Client: My target is the UPF0102 protein UX10_C0037G0009 from Candidatus Magasanikbacteria: MLGAYGENLAAEFLLRHGFQILARNFRARGAELDIIARKEDALYFVEVKTRSGVSYGAPESAIHYYKQQHMRFAAQIFLARNPSYADNEMHLSSVAVGVDSAARRVRLRFFRDLG

The starting binder is this nanobody: QVQLQESGGGLVQAGSSLRLACAATGSTFGIDRMGWYRQAPGKQRGMVAIITTNGRPDYADSVKGRFTISRDNAKNTVYLQMNSLKPEDTATYYCHAGEQLSLDPNFVVDIYWGQGTQVTVSS

Predicted complex (target, then binder):
């Protein structure tokens, strides 16, 4: 519920910023990419994290490392299925969606590169 | 922090018109896009009309030709003129305001919502 809302907002946010959405909820062998997008000659393999309350975004580097490995694995499968993108620059990215119901504010933060 | 105040909702007969207004107050610097979303019971919230500070409107297909969005930048107020209303237009209408940020590869956007105003169109 909250995650689907956040993912829809993230996709809309990317579209408004000139990205083309290539796929959503891509799953491959135990790994998942929430959004795969393209802008100019670059591909973005995007994880969306949604939280309510006072904070958004993920805790530090160890979690990012394991998520990045799973994202790279899923990205490699996507590229094998879509060889026309072989020459594109690639980014492992995230969108943090923070929902503050009291302020009736949603804050989206795009992290182009997770590493 | 931005606050959005809606007005103008109500109960009307099909074929009637309504005009919604939404005023933005607070730290409105950087607000570029304002407009309206609506949500009927059991449905997802969907875009109705959006207008930027330069006056360029965008409409959902279901309302083109019937609804007109306009904006008074001096008052930070957006208006939705809704003509030829249909029962299908019945929904809670939410004012929406969003920032449009730079080409910075690591950007942040705040999106604000109003409390919603009910529009009910009877047959």
């Amino acid at each position: 519920m909250l995650g689907a809302y956040g993912e829809n907002l993230a996709a809309e946010f990317l579209l408004r910023h000139g990205f083309q959405i290539l796929a959503r909820n891509f799953r491959a062998r135990g790994a998942e990419l929430d959004i795969i997008a393209r802008k100019e000659d670059a591909l973005y393999f995007v994880e969306v994290k949604t939280r309510s309350g006072v904070s958004y975004g993920a805790p530090e580097s160890a979690i990012h490392y394991y998520k990045q490995q799973h994202m790279r694995f899923a990205a490699q499968i996507f590229l094998a299925r879509n060889p026309s993108y072989a020459d594109n620059e690639m980014h492992l990215s995230s969108v943090a969606v923070g929902v503050d119901s009291a302020a009736r504010r949603v804050r989206l933060r795009f992290f182009r590169d997770l590493g | 922090q931005v606050q959005l105040q809606e007005s103008g909702g109500g109960l009307v007969q099909a074929g009637s018109s309504l005009r919604l207004a939404c005023a933005a107050t607070g730290s409105t610097f950087g607000i570029d896009r304002m407009g309206w979303y609506r949500q009927a019971p059991g449905k997802q919230r969907g875009m109705v009309a959006i207008i930027t500070t330069n006056g360029r409107p965008d409409y959902a297909d279901s309302v083109k030709g019937r609804f007109t969005i306009s904006r008074d930048n001096a008052k930070n107020t957006v208006y939705l003129q809704m003509n030829s209303l249909k029962p299908e237009d019945t929904a809670t209408y939410y004012c929406h305001a969003g920032e449009q940020l730079s080409l910075d590869p690591n950007f942040v956007v705040d999106i604000y919502w109003g409390q919603g105003t009910q529009v009910t169109v009877s047959s």

Where do they meet?

Consultant: The binder's CDR3 pairs backbone to backbone with a target strand running from R104 to F111, where arginines alternate with mostly hydrophobic residues. Alongside lies a target helix carrying L9, E12, F13, R16 and H17. Numbering is sequential along each chain, with no antibody scheme. Structures and binding effects alike are computed guesses, presumably reasonable but unmeasured. Each step mutates the parent, meaning the best design so far.

Client: True or false: N106L/D110E, in CDR3, binds less tightly than the parent.

Consultant: True, it is predicted to bind less tightly. L106 rests against target F110 and F111 but gives up asparagine's hydrogen bond to the target R112 backbone. E110 adds a salt bridge to target R105, while binder I111 loses contact with target L108. The extra charge pair apparently cannot cover the losses.

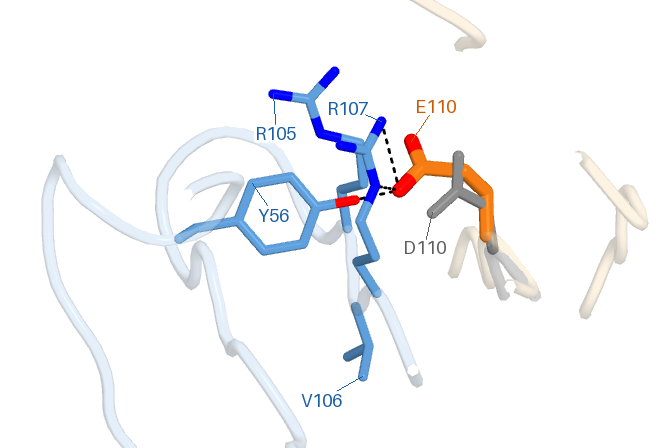
D110E near target R105 and R107, with the old side chain gray, the new one orange and target residues blue. Throughout, dashed lines are the polar contacts of just the one model drawn; the text follows the consensus of the predictions, so the two can differ.

Client: Does D110Q/I111T make the binder less effective?

Consultant: Yes, far less effective in the prediction, which finds no reliable placement. In the parent, D110 pairs with target R107 and I111 touches target L108. Removing both charge and hydrophobic bulk may be too much.

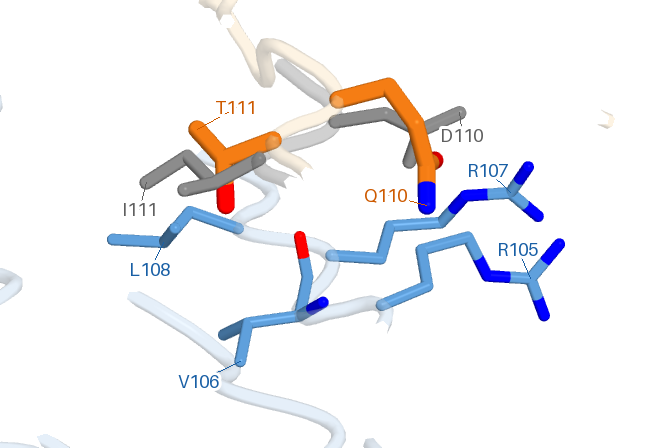
D110Q/I111T laid onto the parent's pose, beside target R105 through L108.

Client: Is L101A/F107T/Y112F likely to reinforce the interaction?

Consultant: No, it is expected to undermine it. Binder F107 lies against target F13, H17 and F110, whereas threonine only grazes the strand. A101 gains a backbone hydrogen bond to target H17 and F112 still meets target R105, so I suspect the missing ring at 107.

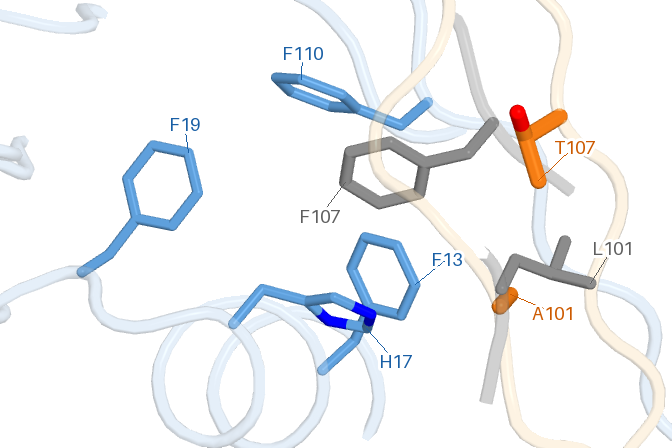
F107T and L101A with target F13, H17, F19 and F110.

Client: How would you rate R33W/I111V/Y112D?

Consultant: Most likely very harmful, as modelled. It replaces CDR1's arginine beside target R16, shortens I111 and removes the ring lying on target R105. Without a trustworthy pose, I cannot apportion blame.

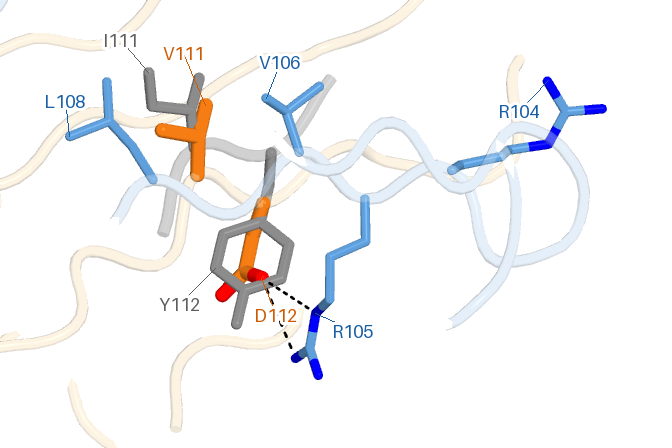
I111V and Y112D with target R104, R105, V106 and L108.

Client: Does F29S/V108T make the binder stickier?

Consultant: Yes, it is predicted to be stickier, and becomes the parent. T108 lies between target R107 and R109 as valine does, and its hydroxyl may suit those polar neighbours better. Binder I111 also gains packing against target V106. Position 29, in CDR1, makes no lasting contact either way, but could contribute indirectly.

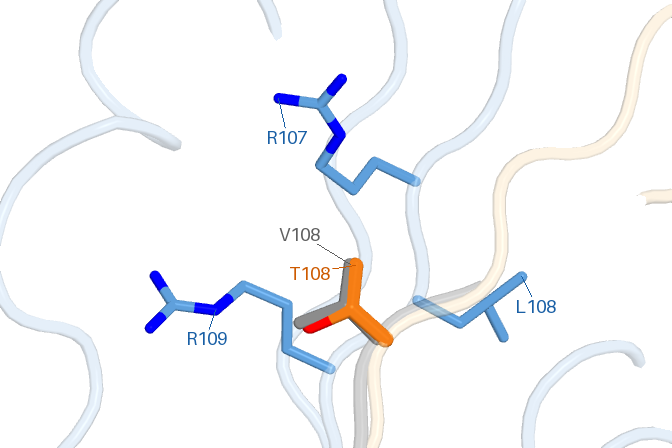
V108T with target R107, L108 and R109.

Client: True or false: L101I/D110R binds less tightly than this parent.

Consultant: True, far less tightly by prediction, with no dependable pose. The parent's L101 touches target R16 and H17, and its D110 pairs with target R107. Putting a positive charge among the strand's arginines plausibly causes repulsion.

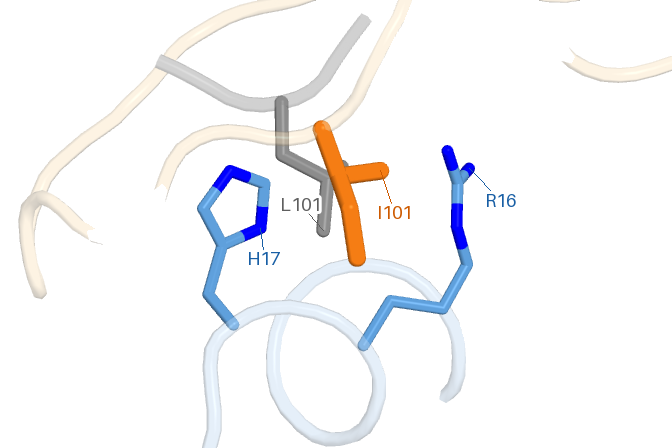
L101I laid onto the parent's pose, beside target R16 and H17.

Client: Does R33Q/I111M render it less effective?

Consultant: No, it is computed to be about equally effective, so the parent stays. Q33 swaps a like-charge encounter with target R16 for a hydrogen bond. M111 keeps target L9, V106 and L108 and also reaches F13. Binder L101 loses its helix contacts, perhaps offsetting those gains.

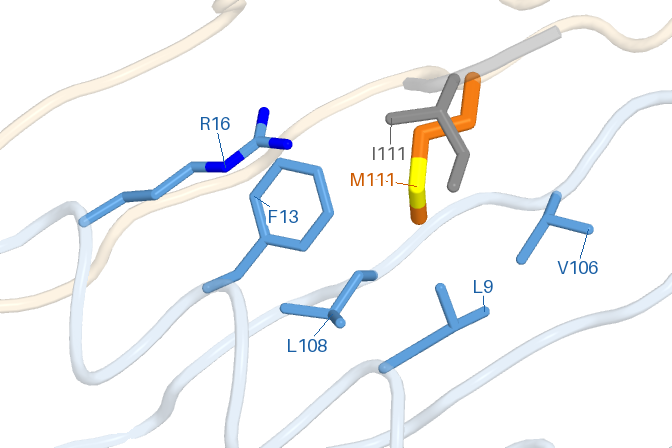
I111M among target L9, F13, V106 and L108.

Client: Is I50W/G98T/D104N likely to strengthen the interaction?

Consultant: Yes, the model favors it, and all three mutations carry forward. In CDR3, T98 settles against target F13, where glycine offers no steady contact. W50, in CDR2, only brushes target R16, and position 104 stays off the target. Binder Q100 gains a hydrogen bond to target H17. Better coverage of the helix may explain it, though no mutation is isolated.

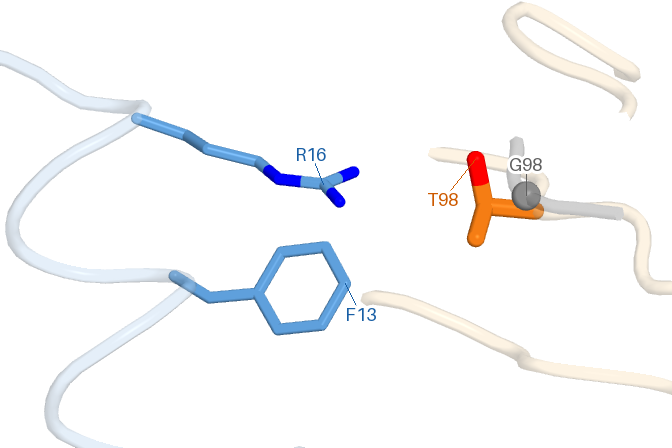
G98T with target F13 and R16.

Client: Rate R33Y/Q100V/L101F for binding.

Consultant: Neutral, most likely, in the prediction, so it is not kept. Y33 leans on target R16 without arginine's like charge, but V100 forfeits the hydrogen bond to target H17, and F101 finds no stable partner. Gain and loss may cancel.

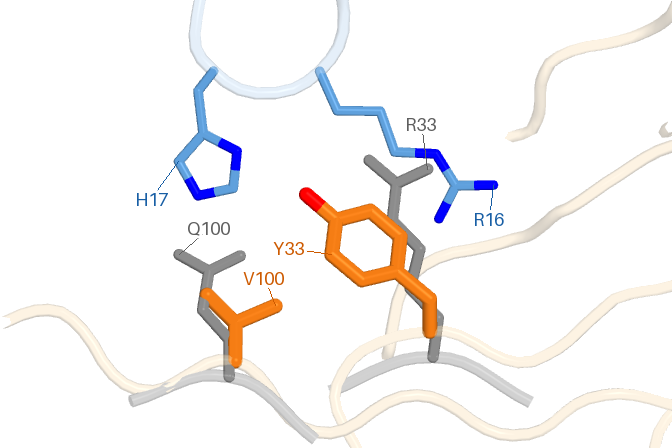
R33Y and Q100V with target R16 and H17.

Client: Is the binder stickier with F107N/I111E?

Consultant: No, it is predicted to be far less sticky. N107 loses the ring's packing on target H17 and F110, plus the backbone bond to the latter. E111 forms a salt bridge with target R16 but abandons target L9 and F13. Polar groups seem poor cover for this hydrophobic surface.

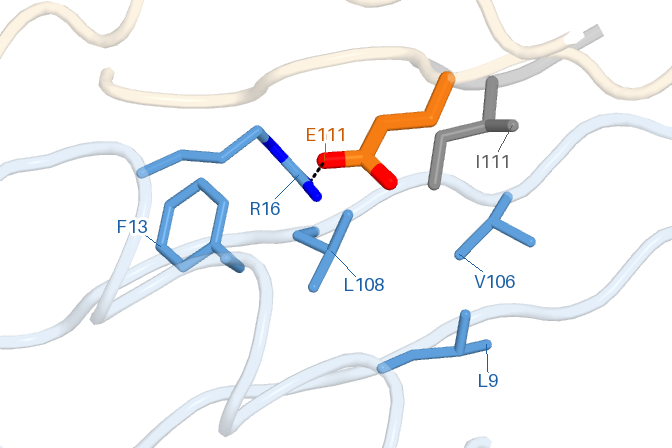
I111E with target L9, F13 and R16.

Client: True or false: P105F/I111E loosens binding.

Consultant: True, the computed loss is large. F105 touches target R112 just as proline does, while E111 again trades target L9 and F13 for the salt bridge. Binder F107 is intact here, which points toward the glutamate, although losing proline's rigidity could also matter.

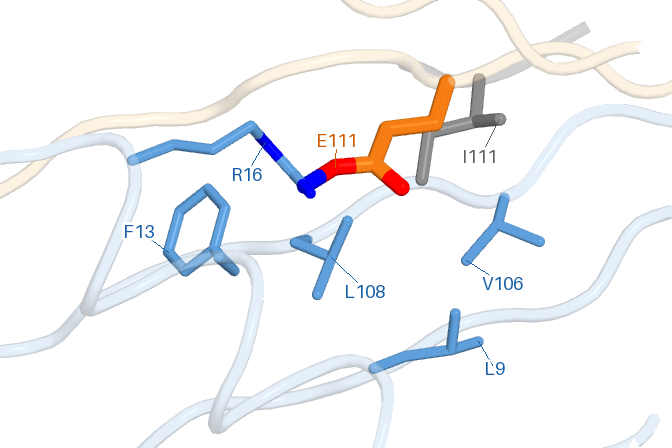
I111E amid target L9, F13, R16, V106 and L108.

Client: Does P105N/N106K/Y112D leave the binder less effective?

Consultant: Yes, much less effective, as modelled. N105 gains a backbone hydrogen bond with target R112, while K106 loses asparagine's bond to that residue. D112 replaces ring packing on target R105 with a salt bridge. The contacts hardly explain so large a drop, but that arginine may prefer a broad surface to a small acid.

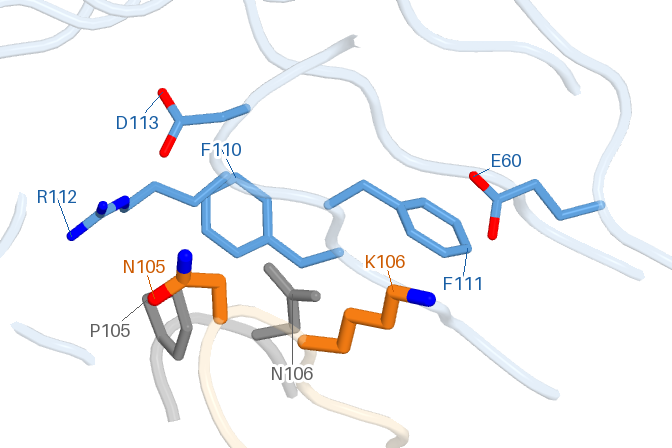
N106K and P105N with target F110, F111 and R112.

Client: Should F107G/Y112V reinforce the interaction?

Consultant: No, it is expected to weaken it. G107 keeps the backbone bond to target F110 but has no side chain to pack there or against target H17. V112 still touches target R105. Strand pairing alone appears insufficient at 107.

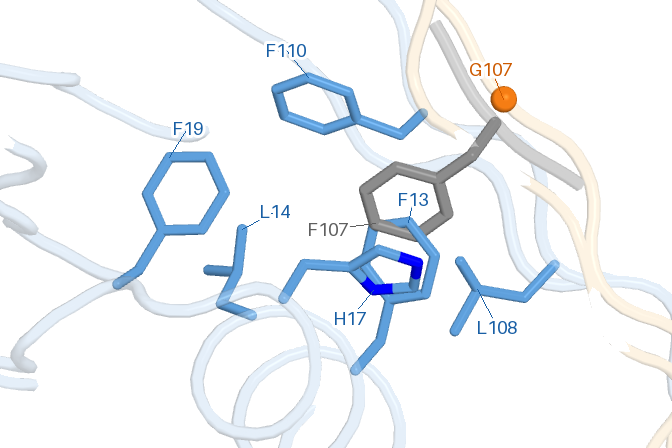
F107G with target F13, H17 and F110.

Client: What is your rating of R33K/F107L?

Consultant: Very harmful, the prediction suggests. K33 keeps a positive charge near target R16, and L107 touches target F13, H17 and F110. However, binder T98 and I111 both lose target F13, and binder P105 loses target R112. Those shifts may matter, though they leave the severity largely unexplained.

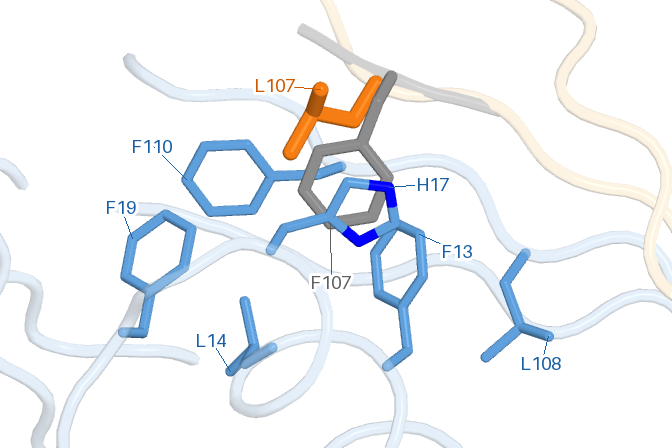
F107L with target F13, H17 and F110.

Client: Does F107W/I111K make it stickier?

Consultant: No, less sticky by prediction. W107 keeps phenylalanine's contacts and adds target F13 and F19. K111 pairs with target E12 but leaves target L9 and F13. Either charge seems unwelcome at 111, though tryptophan's own effect is unresolved.

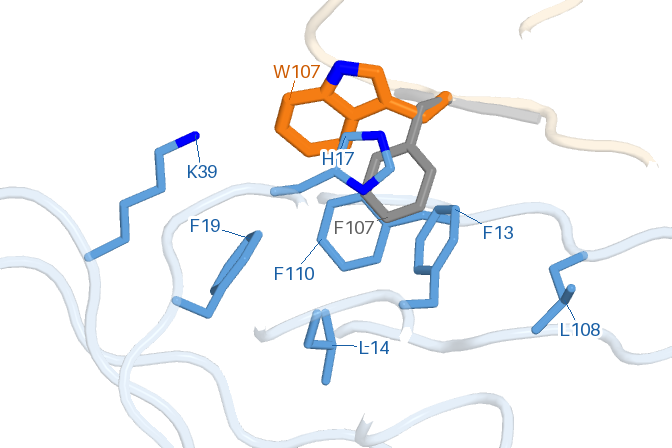
F107W with target F13, H17, F19 and F110.

Client: True or false: D110L/Y112F binds less tightly than the parent.

Consultant: False; predicted binding is roughly equal, and the parent stays. L110 lies along target R107 in place of the salt bridge, and F112 keeps the contact with target R105. Neither the acid nor tyrosine's hydroxyl looks essential.

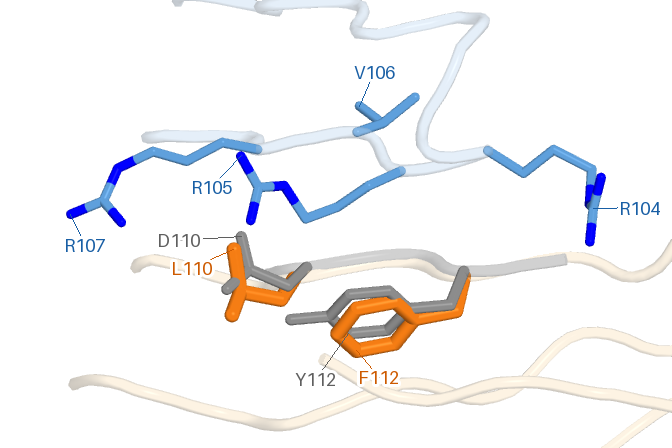
D110L/Y112F with target R104 through R107.

Client: Does R33S/H96S make binding less effective?

Consultant: No, it is predicted to be more effective, and both mutations are kept. S33 hydrogen-bonds to target R16, replacing the like charge, and framework Y37 gains hydrogen bonds to target E12 and R16. Binder position 96 has no steady contact before or after. Charge relief may not be the whole story, since the variants with glutamine or tyrosine at 33 only tie. Smaller side chains may let the helix settle closer.

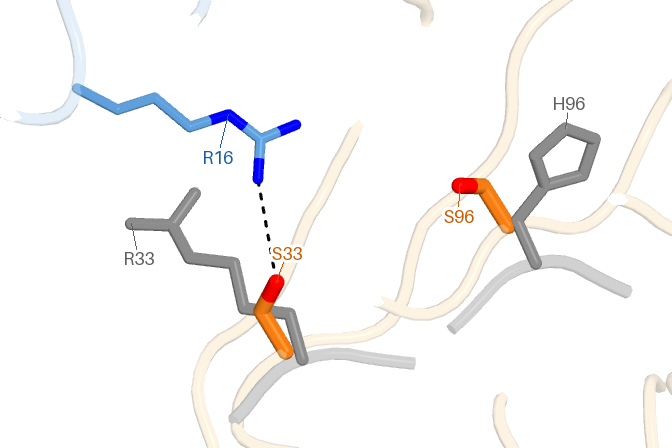
R33S/H96S with target R16.

Client: Which design is best overall?

Consultant: That one, carrying F29S/R33S/I50W/H96S/G98T/D104N/V108T. It is predicted to bind far better than the start, with a confidently modelled interface: QVQLQESGGGLVQAGSSLRLACAATGSTSGIDSMGWYRQAPGKQRGMVAWITTNGRPDYADSVKGRFTISRDNAKNTVYLQMNSLKPEDTATYYCSATEQLSLNPNFTVDIYWGQGTQVTVSS

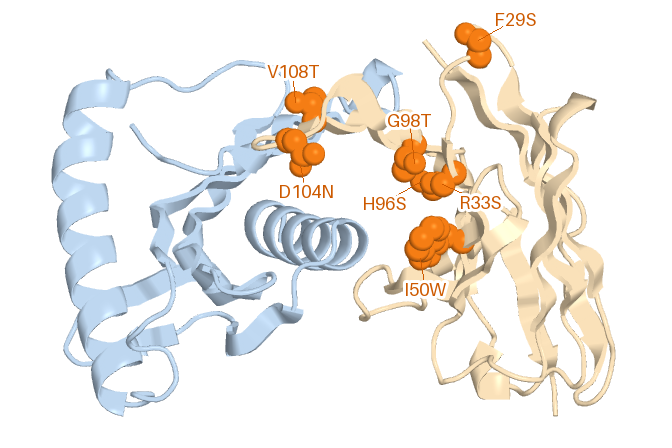
The final complex, with the target pale blue, the binder pale orange and side chains that differ from the start as orange spheres.

Client: So what does this target want from a binder?

Consultant: The predictions favor backbone pairing with the target strand through binder F107, V109, I111 and W113, with the first three covering the hydrophobic surface between strand and helix. They favor phenylalanine at 107 and isoleucine, or perhaps methionine, at 111. Facing the strand's arginines, the binder does well with threonine at 108, aspartate or leucine at 110 and an aromatic ring at 112, while N106 holds the target R112 backbone. Against the helix, the favored set is a small polar S33, hydrogen bonds from Y37 and Q100, and packing from W50 and T98.

Because the mutations come in groups, these preferences are inferences. They argue against replacing binder F107, putting a charge at 111, arginine at 110 or aspartate at 112, and trading hydrophobic packing for a salt bridge.